User: An arginine sits on a loop beside the helices of this site, on a bacterial HTH deoR-type domain-containing protein. How does the starting nanobody meet it?

Target: MTYHERKEKEKHLLYLIEQKRLCSLEKVANDYECSIRTIKRMLENLRNEGKTIVYCRKSNKYLLEK

Starting nanobody: QVQLVETGGGLVQPGGSLRLSCTASGFTVDNYMMNWVRQAPGKGLEWLSSISSYDGFPLYADSVKGRFTISRDNAKNTLYLQMNSLQPDDTAVYFCAKGFAFPGYTSGDYWGQGTQVTVSS

Here is the predicted structure of the unmutated complex.
């Protein structure tokens, strides 16, 4: 996966979180044609860029907190 | 062998409507992220809309939001694009694509031959 490709997928992943649509890392990994481990790395990269991303067990969703 | 066939294009007046279809073979459309993209004369590919594999949630480019609707019929293995309020700037060849796509990035390895949409008075 190229750097440009990874950055665009990270933007899309952030957009899914903002829309409250990220529920299953397995299913989004399928859409991105990558591993769940790669999705977890993308989430960590977003956190390192200052995004507060948490998993909410009640809603079964990844959410962006202020 | 993966194949996508777009149909439903044509000539329409400004303000008109068209419904595009994309019939897939070699895979099931609800198992993949599916997209509509277009290419206007002399321009690059423009992402228009995507539908997620896991919950069918649609995403739209700002240029078409509120006017275009993506949908799929899993029984017919077909993706649709309903286009309303068409304007001359919508004139392009329209393609469906399998795979990841988002504003600024289209990685689809498979798309059809396209269908021409011409909006002219």
């Amino acid at each position: 996966m190229t750097y440009h490709e990874r950055k665009e997928k990270e933007k899309h992943l952030l957009y899914l979180i903002e829309q409250k649509r990220l529920c299953s890392l397995e299913k989004v990994a399928n859409d991105y044609e990558c591993s769940i481990r790669t999705i977890k790395r993308m989430l960590e990269n977003l956190r390192n860029e200052g995004k507060t991303i948490v998993y909410c067990r009640k809603s079964n969703k990844y959410l962006l907190e202020k | 062998q993966v194949q996508l066939v777009e149909t439903g294009g044509g000539l329409v007046q400004p303000g008109g409507s068209l419904r595009l279809s994309c019939t897939a073979s070699g895979f099931t459309v609800d198992n993949y992220m599916m997209n509509w993209v277009r290419q206007a004369p002399g321009k690059g590919l423009e992402w228009l809309s995507s539908i997620s594999s896991y919950d069918g949630f649609p995403l739209y480019a700002d240029s078409v939001k509120g006017r275009f609707t993506i949908s799929r019929d899993n029984a017919k293995n077909t993706l649709y694009l309903q286009m309303n309020s068409l304007q001359p700037d919508d004139t392009a060849v329209y393609f469906c694509a399998k795979g990841f796509a988002f504003p600024g990035y289209t990685s689809g390895d498979y798309w059809g031959q396209g269908t021409q949409v011409t909006v002219s008075s």

Advisor: All structures and outcomes here are predictions, with no binding measurements behind them. Numbering runs sequentially along each chain, not by an antibody scheme.

That arginine, target Arg21, forms a salt bridge with Asp55 in the binder's CDR2 loop. CDR1 meets target Asn30 and Asp31, while CDR3 lays Phe100, Phe102 and Tyr105 along the target helix bearing His4, Glu8 and His12.

User: With the starting nanobody as the current lead, how does its Phe100→Met variant fare?

Advisor: It is predicted to fare worse. The original ring rests against target Glu8, Lys9, His12 and Tyr32. Flexible methionine may fill that space poorly, but the variant has no reliable pose to check.

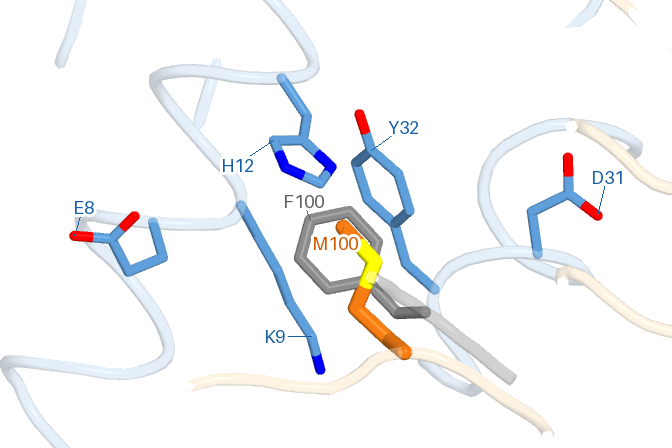
Phe100→Met near target Glu8, Lys9, His12 and Tyr32, with the old side chain gray, the new one orange and target residues blue. Dashes in these pictures mark polar contacts in a single prediction; the text goes by what most predictions agree on, which may be fewer bonds.

User: Do Met33→Thr, Phe57→Tyr and Phe100→Tyr weaken or strengthen the grip?

Advisor: They weaken the predicted grip. Beforehand, binder Met33 touches target His12 and Asp31, and binder Phe57 leans on target Arg21. The variant cannot be placed confidently, so contacts cannot apportion blame.

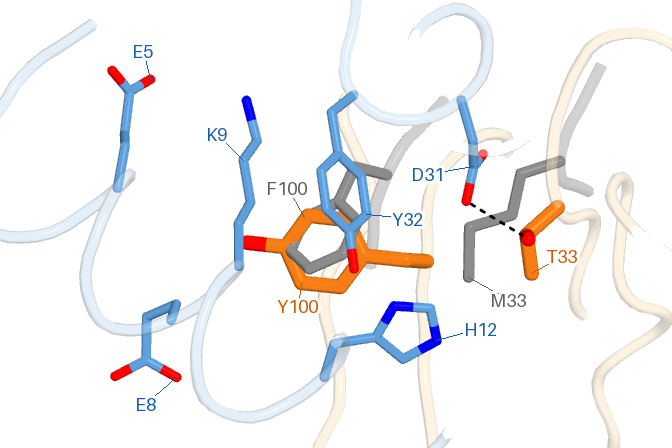
Phe100→Tyr and Met33→Thr near target Glu8, His12, Asp31 and Tyr32.

User: Do Asn31→Gln, Asp55→Ile and Leu59→Tyr improve or worsen binding?

Advisor: They worsen computed binding. Isoleucine cannot keep the salt bridge to target Arg21, and tyrosine adds bulk where leucine meets target His12 and Tyr15. Either could matter, but the new pose is uncertain.

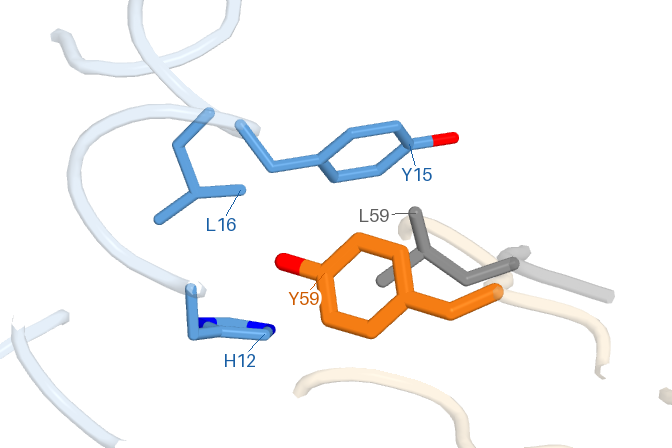
Leu59→Tyr near target His12, Tyr15 and Leu16.

User: Does Tyr105→Phe damage the interface?

Advisor: No, it likely benefits predicted binding, and this becomes the current lead. The ring still covers target His4, Glu5 and Glu8, but loses its hydrogen bond to Glu5. That bond may barely repay the cost of shedding water, though the contacts alone do not explain the gain.

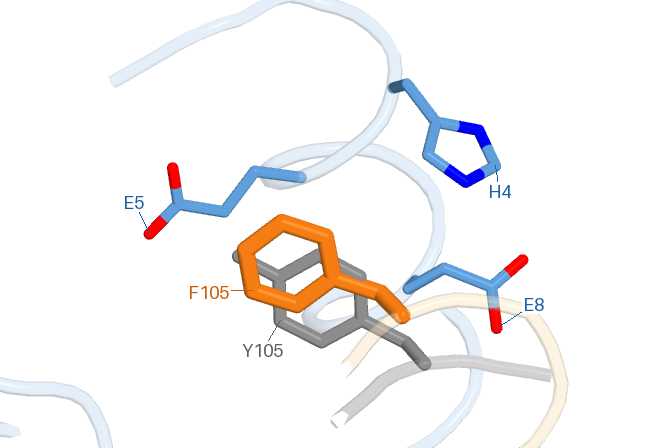
Tyr105→Phe near target His4, Glu5 and Glu8.

User: Is the variant with Phe57→Leu, Pro103→Arg and Gly108→Ala worse at binding?

Advisor: No, it is predicted to be better, and all three carry forward. Binder Leu57 stays against target Arg21 and adds a backbone hydrogen bond to it. The other two make little or no contact. Elsewhere, binder Ser53 and Ser107 gain hydrogen bonds to target Asn30 and Glu5, respectively. No single replacement can take the credit.

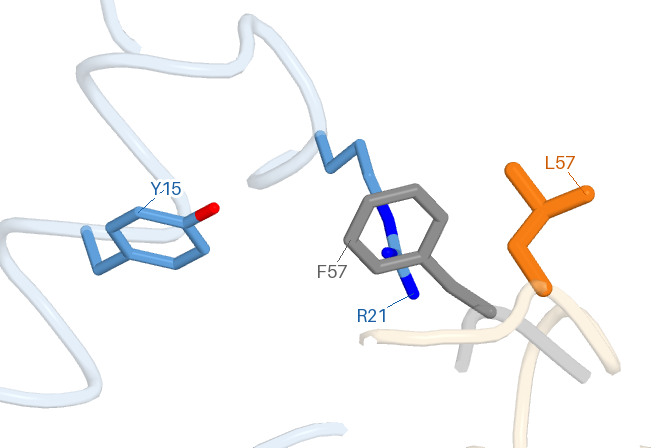
Phe57→Leu near target Tyr15 and Arg21.

User: In which direction does Phe105→Pro push binding?

Advisor: Sharply downward, in the prediction. The ring's packing against target His4, Glu5 and Glu8 disappears, and proline finds no lasting contact. Binder Ser107 also loses its hydrogen bond. Proline probably offers too little surface and may bend the loop.

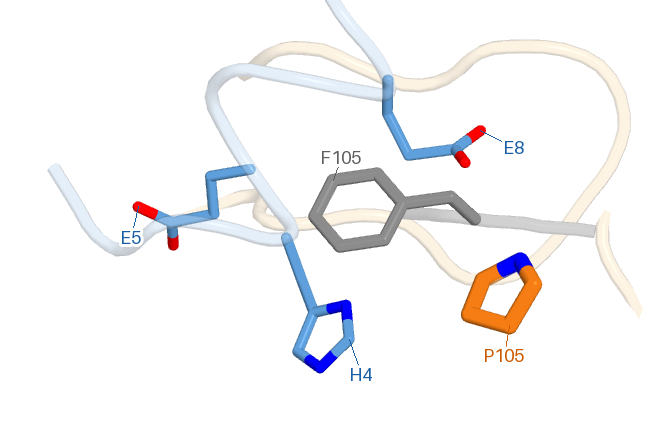
Phe105→Pro near target His4, Glu5 and Glu8.

User: How does the Met33→His, Tyr54→Asp and Leu57→Trp variant fare against the current lead?

Advisor: It fares worse in the model. Binder position 33 loses target His12, and position 54 loses its hydrogen bond to the backbone of target Arg21. Tryptophan newly reaches target Gln19, apparently without making up for the losses.

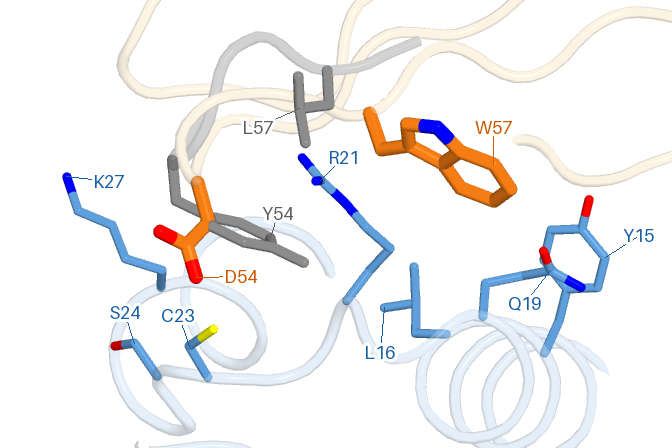
Tyr54→Asp and Leu57→Trp near target Gln19, Arg21 and Lys27.

User: Do Ser53→Gly, Thr106→Ile and Asp109→Ser weaken or strengthen the grip?

Advisor: They strengthen the predicted grip, and all three join the current lead. Binder Asp109 sits near target Glu33, negative beside negative. Serine hydrogen-bonds to that glutamate instead, and binder Lys98 gains a salt bridge with it. Binder Gly53 keeps only the backbone bond to target Asp31, while the isoleucine makes no stable contact. Relieved repulsion is a plausible cause, though it is not isolated.

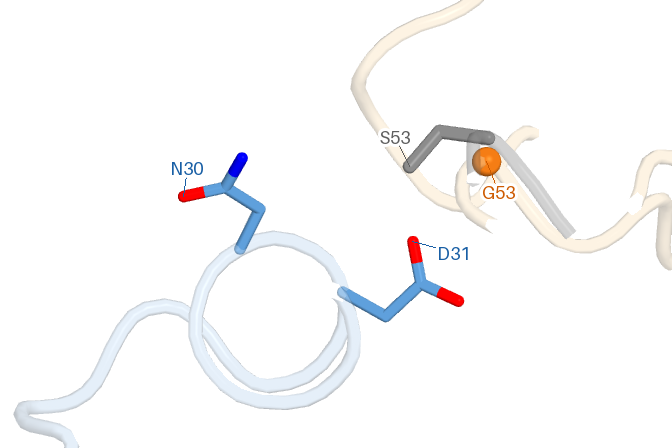
Ser53→Gly near target Asn30 and Asp31.

User: Does Leu57→Gln improve or worsen binding?

Advisor: Neither; the prediction looks neutral, so leucine stays. Both side chains lie against target Arg21, suggesting that this contact tolerates a polar partner.

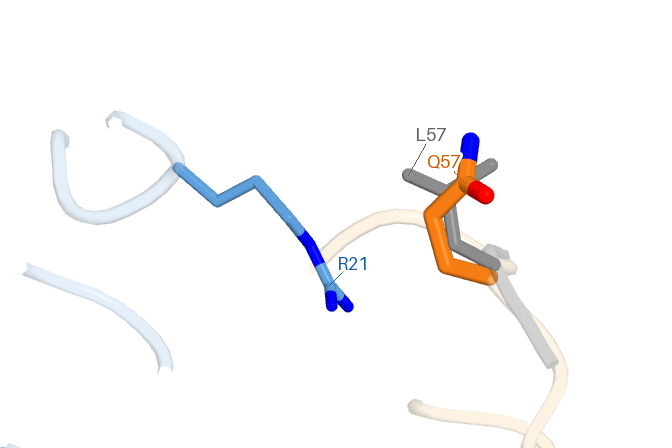
Leu57→Gln near target Arg21.

User: Does Leu57→Ala damage the interface?

Advisor: No, binding is expected to hold, and the current lead stands. Alanine only grazes target Arg21, so side-chain packing here probably contributes little.

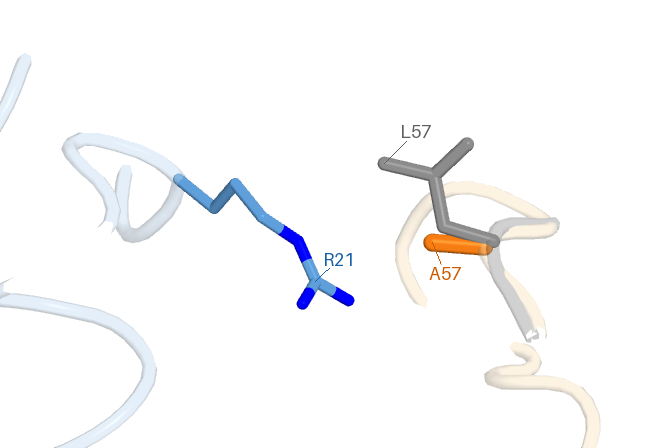
Leu57→Ala near target Arg21.

User: Is the Phe100→Leu variant worse at binding than the current lead?

Advisor: Yes, it is predicted to be far worse. Leucine keeps target Lys9, His12 and Tyr32 but no longer reaches Glu8, and binder Tyr54 slips off target Val28. Together with the methionine result, this suggests that hydrophobicity is not enough and the broad, flat ring matters.

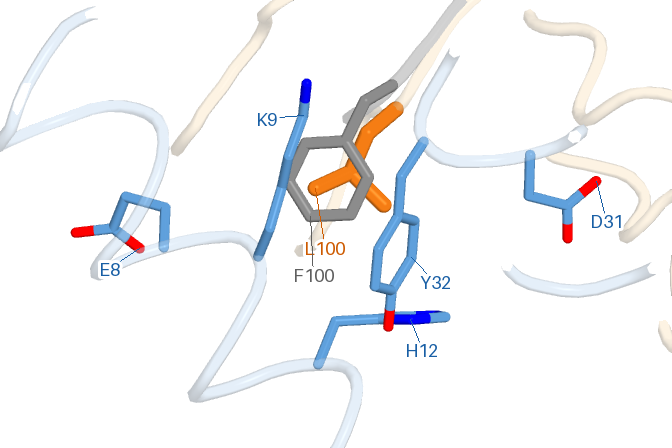
Phe100→Leu near target Glu8, Lys9, His12 and Tyr32.

User: In which direction do the binder replacements Tyr32→Lys, Leu57→Phe and Ser107→Asp push binding?

Advisor: Downward, as computed. Lysine gives up the tyrosine's packing against target Asn30, while phenylalanine keeps target Arg21. Aspartate gains a salt bridge with target Lys9 but trades a hydrogen bond to target Glu5 for a like-charge encounter, which may outweigh that gain.

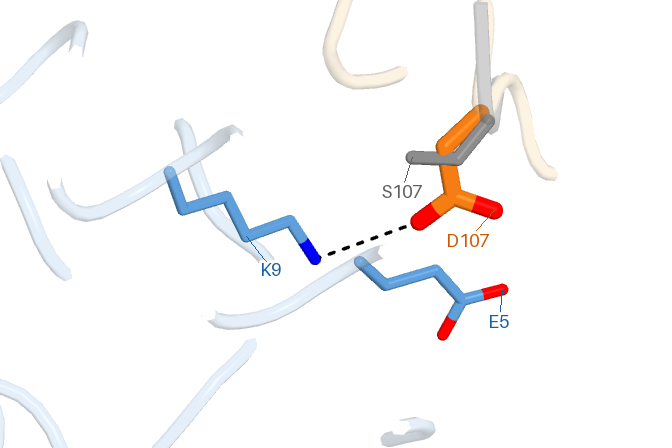
Ser107→Asp near target Glu5 and Lys9.

User: How does the variant with Phe102→Tyr, Phe105→Leu and Ser109→Pro fare?

Advisor: It is predicted to fare far worse. Tyrosine loses target Tyr15, and leucine touches target Lys9 instead of His4. Proline cannot donate serine's hydrogen bond to target Glu33, and binder Lys98 loses its salt bridge too. Several CDR3 contacts fail together, so the cause may be shared.

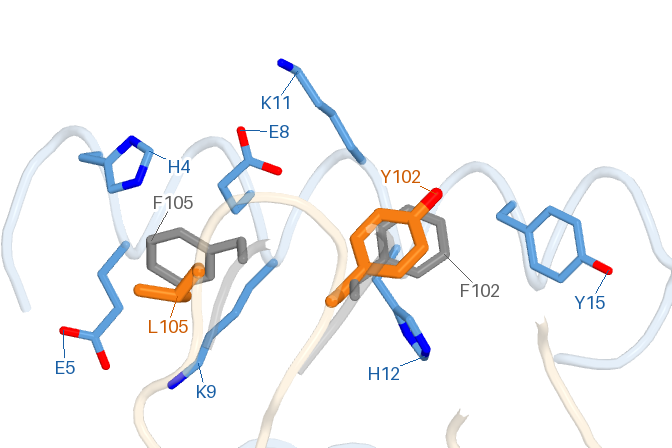
Phe102→Tyr and Phe105→Leu near target His4, Glu8, His12 and Tyr15.

User: Do Asn31→Gln, Phe100→Tyr and Arg103→Lys weaken or strengthen the grip?

Advisor: They greatly weaken the modelled grip. Binder positions 31 and 103 have little contact to lose. Tyrosine at 100, like leucine, loses target Glu8, and binder Phe102 leaves target Lys11. The extra hydroxyl may unseat the ring, although this variant does not test it alone.

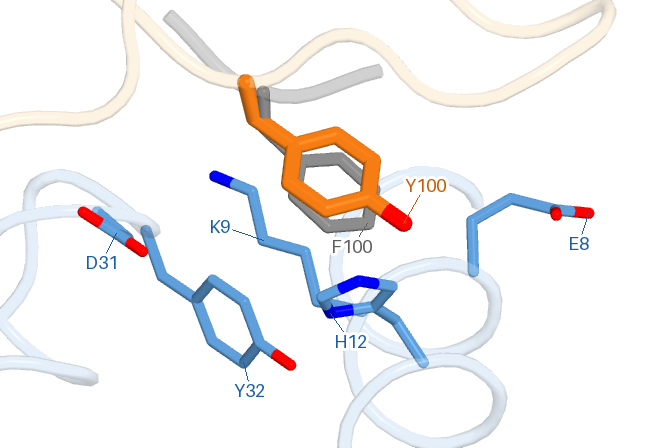
Phe100→Tyr near target Glu8, Lys9, His12 and Tyr32.

User: Do Ser52→Thr, Asp55→Asn and Phe102→Tyr improve or worsen binding?

Advisor: Neither; predicted binding is about equal, and none is kept. Threonine drops the hydrogen bond to target Asp31, and asparagine swaps the salt bridge with target Arg21 for a backbone hydrogen bond. Tyrosine loses target Tyr15, which binder Leu59 picks up. The salt bridge seems dispensable in this combination.

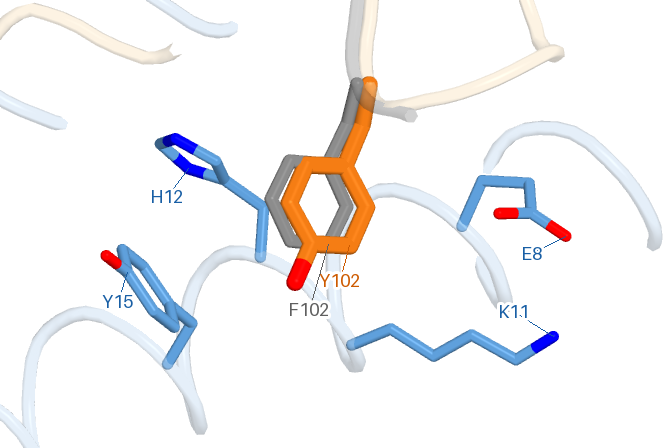
Phe102→Tyr near target Lys11, His12 and Tyr15.

User: Do Tyr54→Phe, Phe102→Tyr and Phe105→Tyr damage the interface?

Advisor: No, computed binding likely holds, leaving the current lead in place. Binder Phe54 lets go of target Arg21 but keeps Lys27 and Val28 and adds Leu16 and Asp31. Both CDR3 rings keep their partners. Tyrosine at 105 thus seems tolerable in this company, despite the earlier preference for phenylalanine.

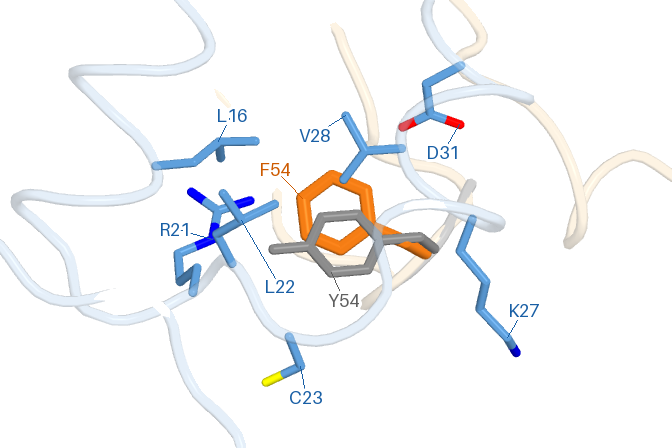
Tyr54→Phe near target Leu16, Arg21, Lys27, Val28 and Asp31.

User: Is the binder variant with Tyr32→His, Leu59→Ile and Phe105→Gln worse at binding?

Advisor: Yes, far worse by prediction. Histidine only brushes target Asn30 and Asp31, while isoleucine settles against target Tyr15. Glutamine keeps target Glu5 and Glu8 but misses His4. Proline and leucine at 105 miss it too, which suggests that spanning this patch takes an aromatic ring.

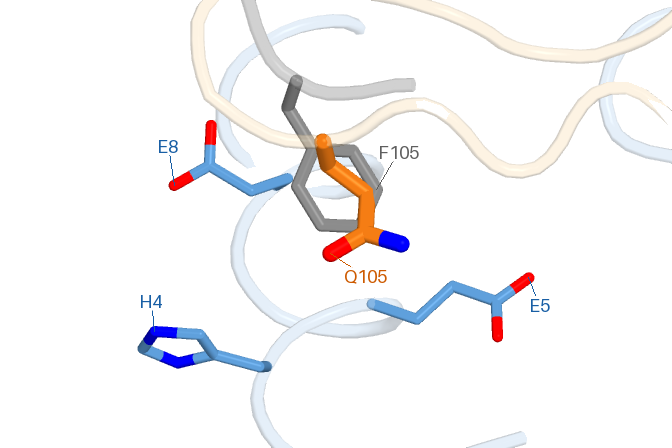
Phe105→Gln near target His4, Glu5 and Glu8.

User: In which direction do binder Tyr32→Pro, Phe102→Val and Arg103→Glu push binding?

Advisor: Downward, according to the model. Proline loses the packing against target Asn30, and glutamate has no persistent partner. Where phenylalanine covers target Lys11, His12 and Tyr15, valine merely skims Glu8 and His12. It is probably too short, though the other replacements may contribute.

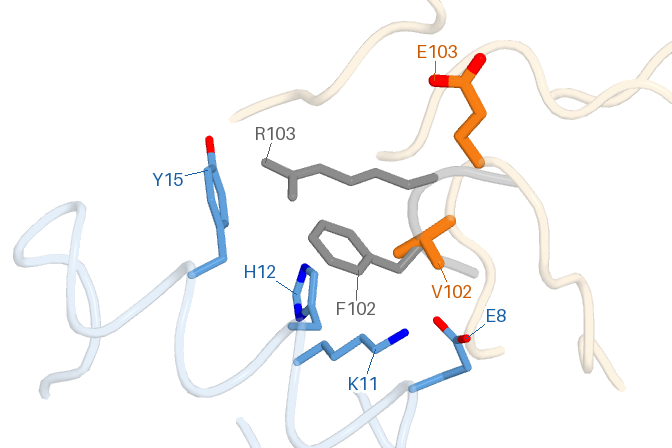
Phe102→Val and Arg103→Glu near target Glu8, Lys11, His12 and Tyr15.

User: Which design comes out best overall?

Advisor: The one carrying Ser53→Gly, Phe57→Leu, Pro103→Arg, Tyr105→Phe, Thr106→Ile, Gly108→Ala and Asp109→Ser. It is predicted to bind far better than the start, with a confidently modelled interface.

Final nanobody: QVQLVETGGGLVQPGGSLRLSCTASGFTVDNYMMNWVRQAPGKGLEWLSSISGYDGLPLYADSVKGRFTISRDNAKNTLYLQMNSLQPDDTAVYFCAKGFAFRGFISASYWGQGTQVTVSS

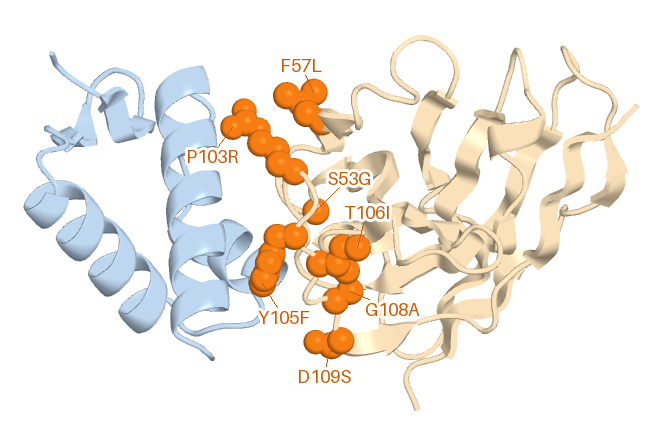
The whole final complex, with the target pale blue, the binder pale orange and side chains that differ from the start as orange spheres.

User: What does this target want from a binder?

Advisor: The predictions favor three CDR3 aromatics along the target helix from His4 to Tyr15, where rings can lie against histidines and the carbon stems of charged side chains. They favor phenylalanine at binder position 100, and phenylalanine at 102 and 105 with tyrosine tolerated in some combinations. Near target Glu5 and Glu33, the best design has neutral hydrogen-bond donors, binder Ser107 and Ser109, supported by positive Lys98.

In CDR2, the predictions favor a ring at 54 against target Lys27 and Val28, while binder position 57 accepts small or polar side chains. Binder Met33 and Gly53 hold target Asp31 through backbone hydrogen bonds.

They disfavor non-aromatic residues at binder positions 100 and 105. Less certainly, because the evidence comes from combined replacements, they also disfavor tyrosine at 100, losing the binder's Tyr32 or its ring at 102, and placing acidic side chains beside the target's glutamates.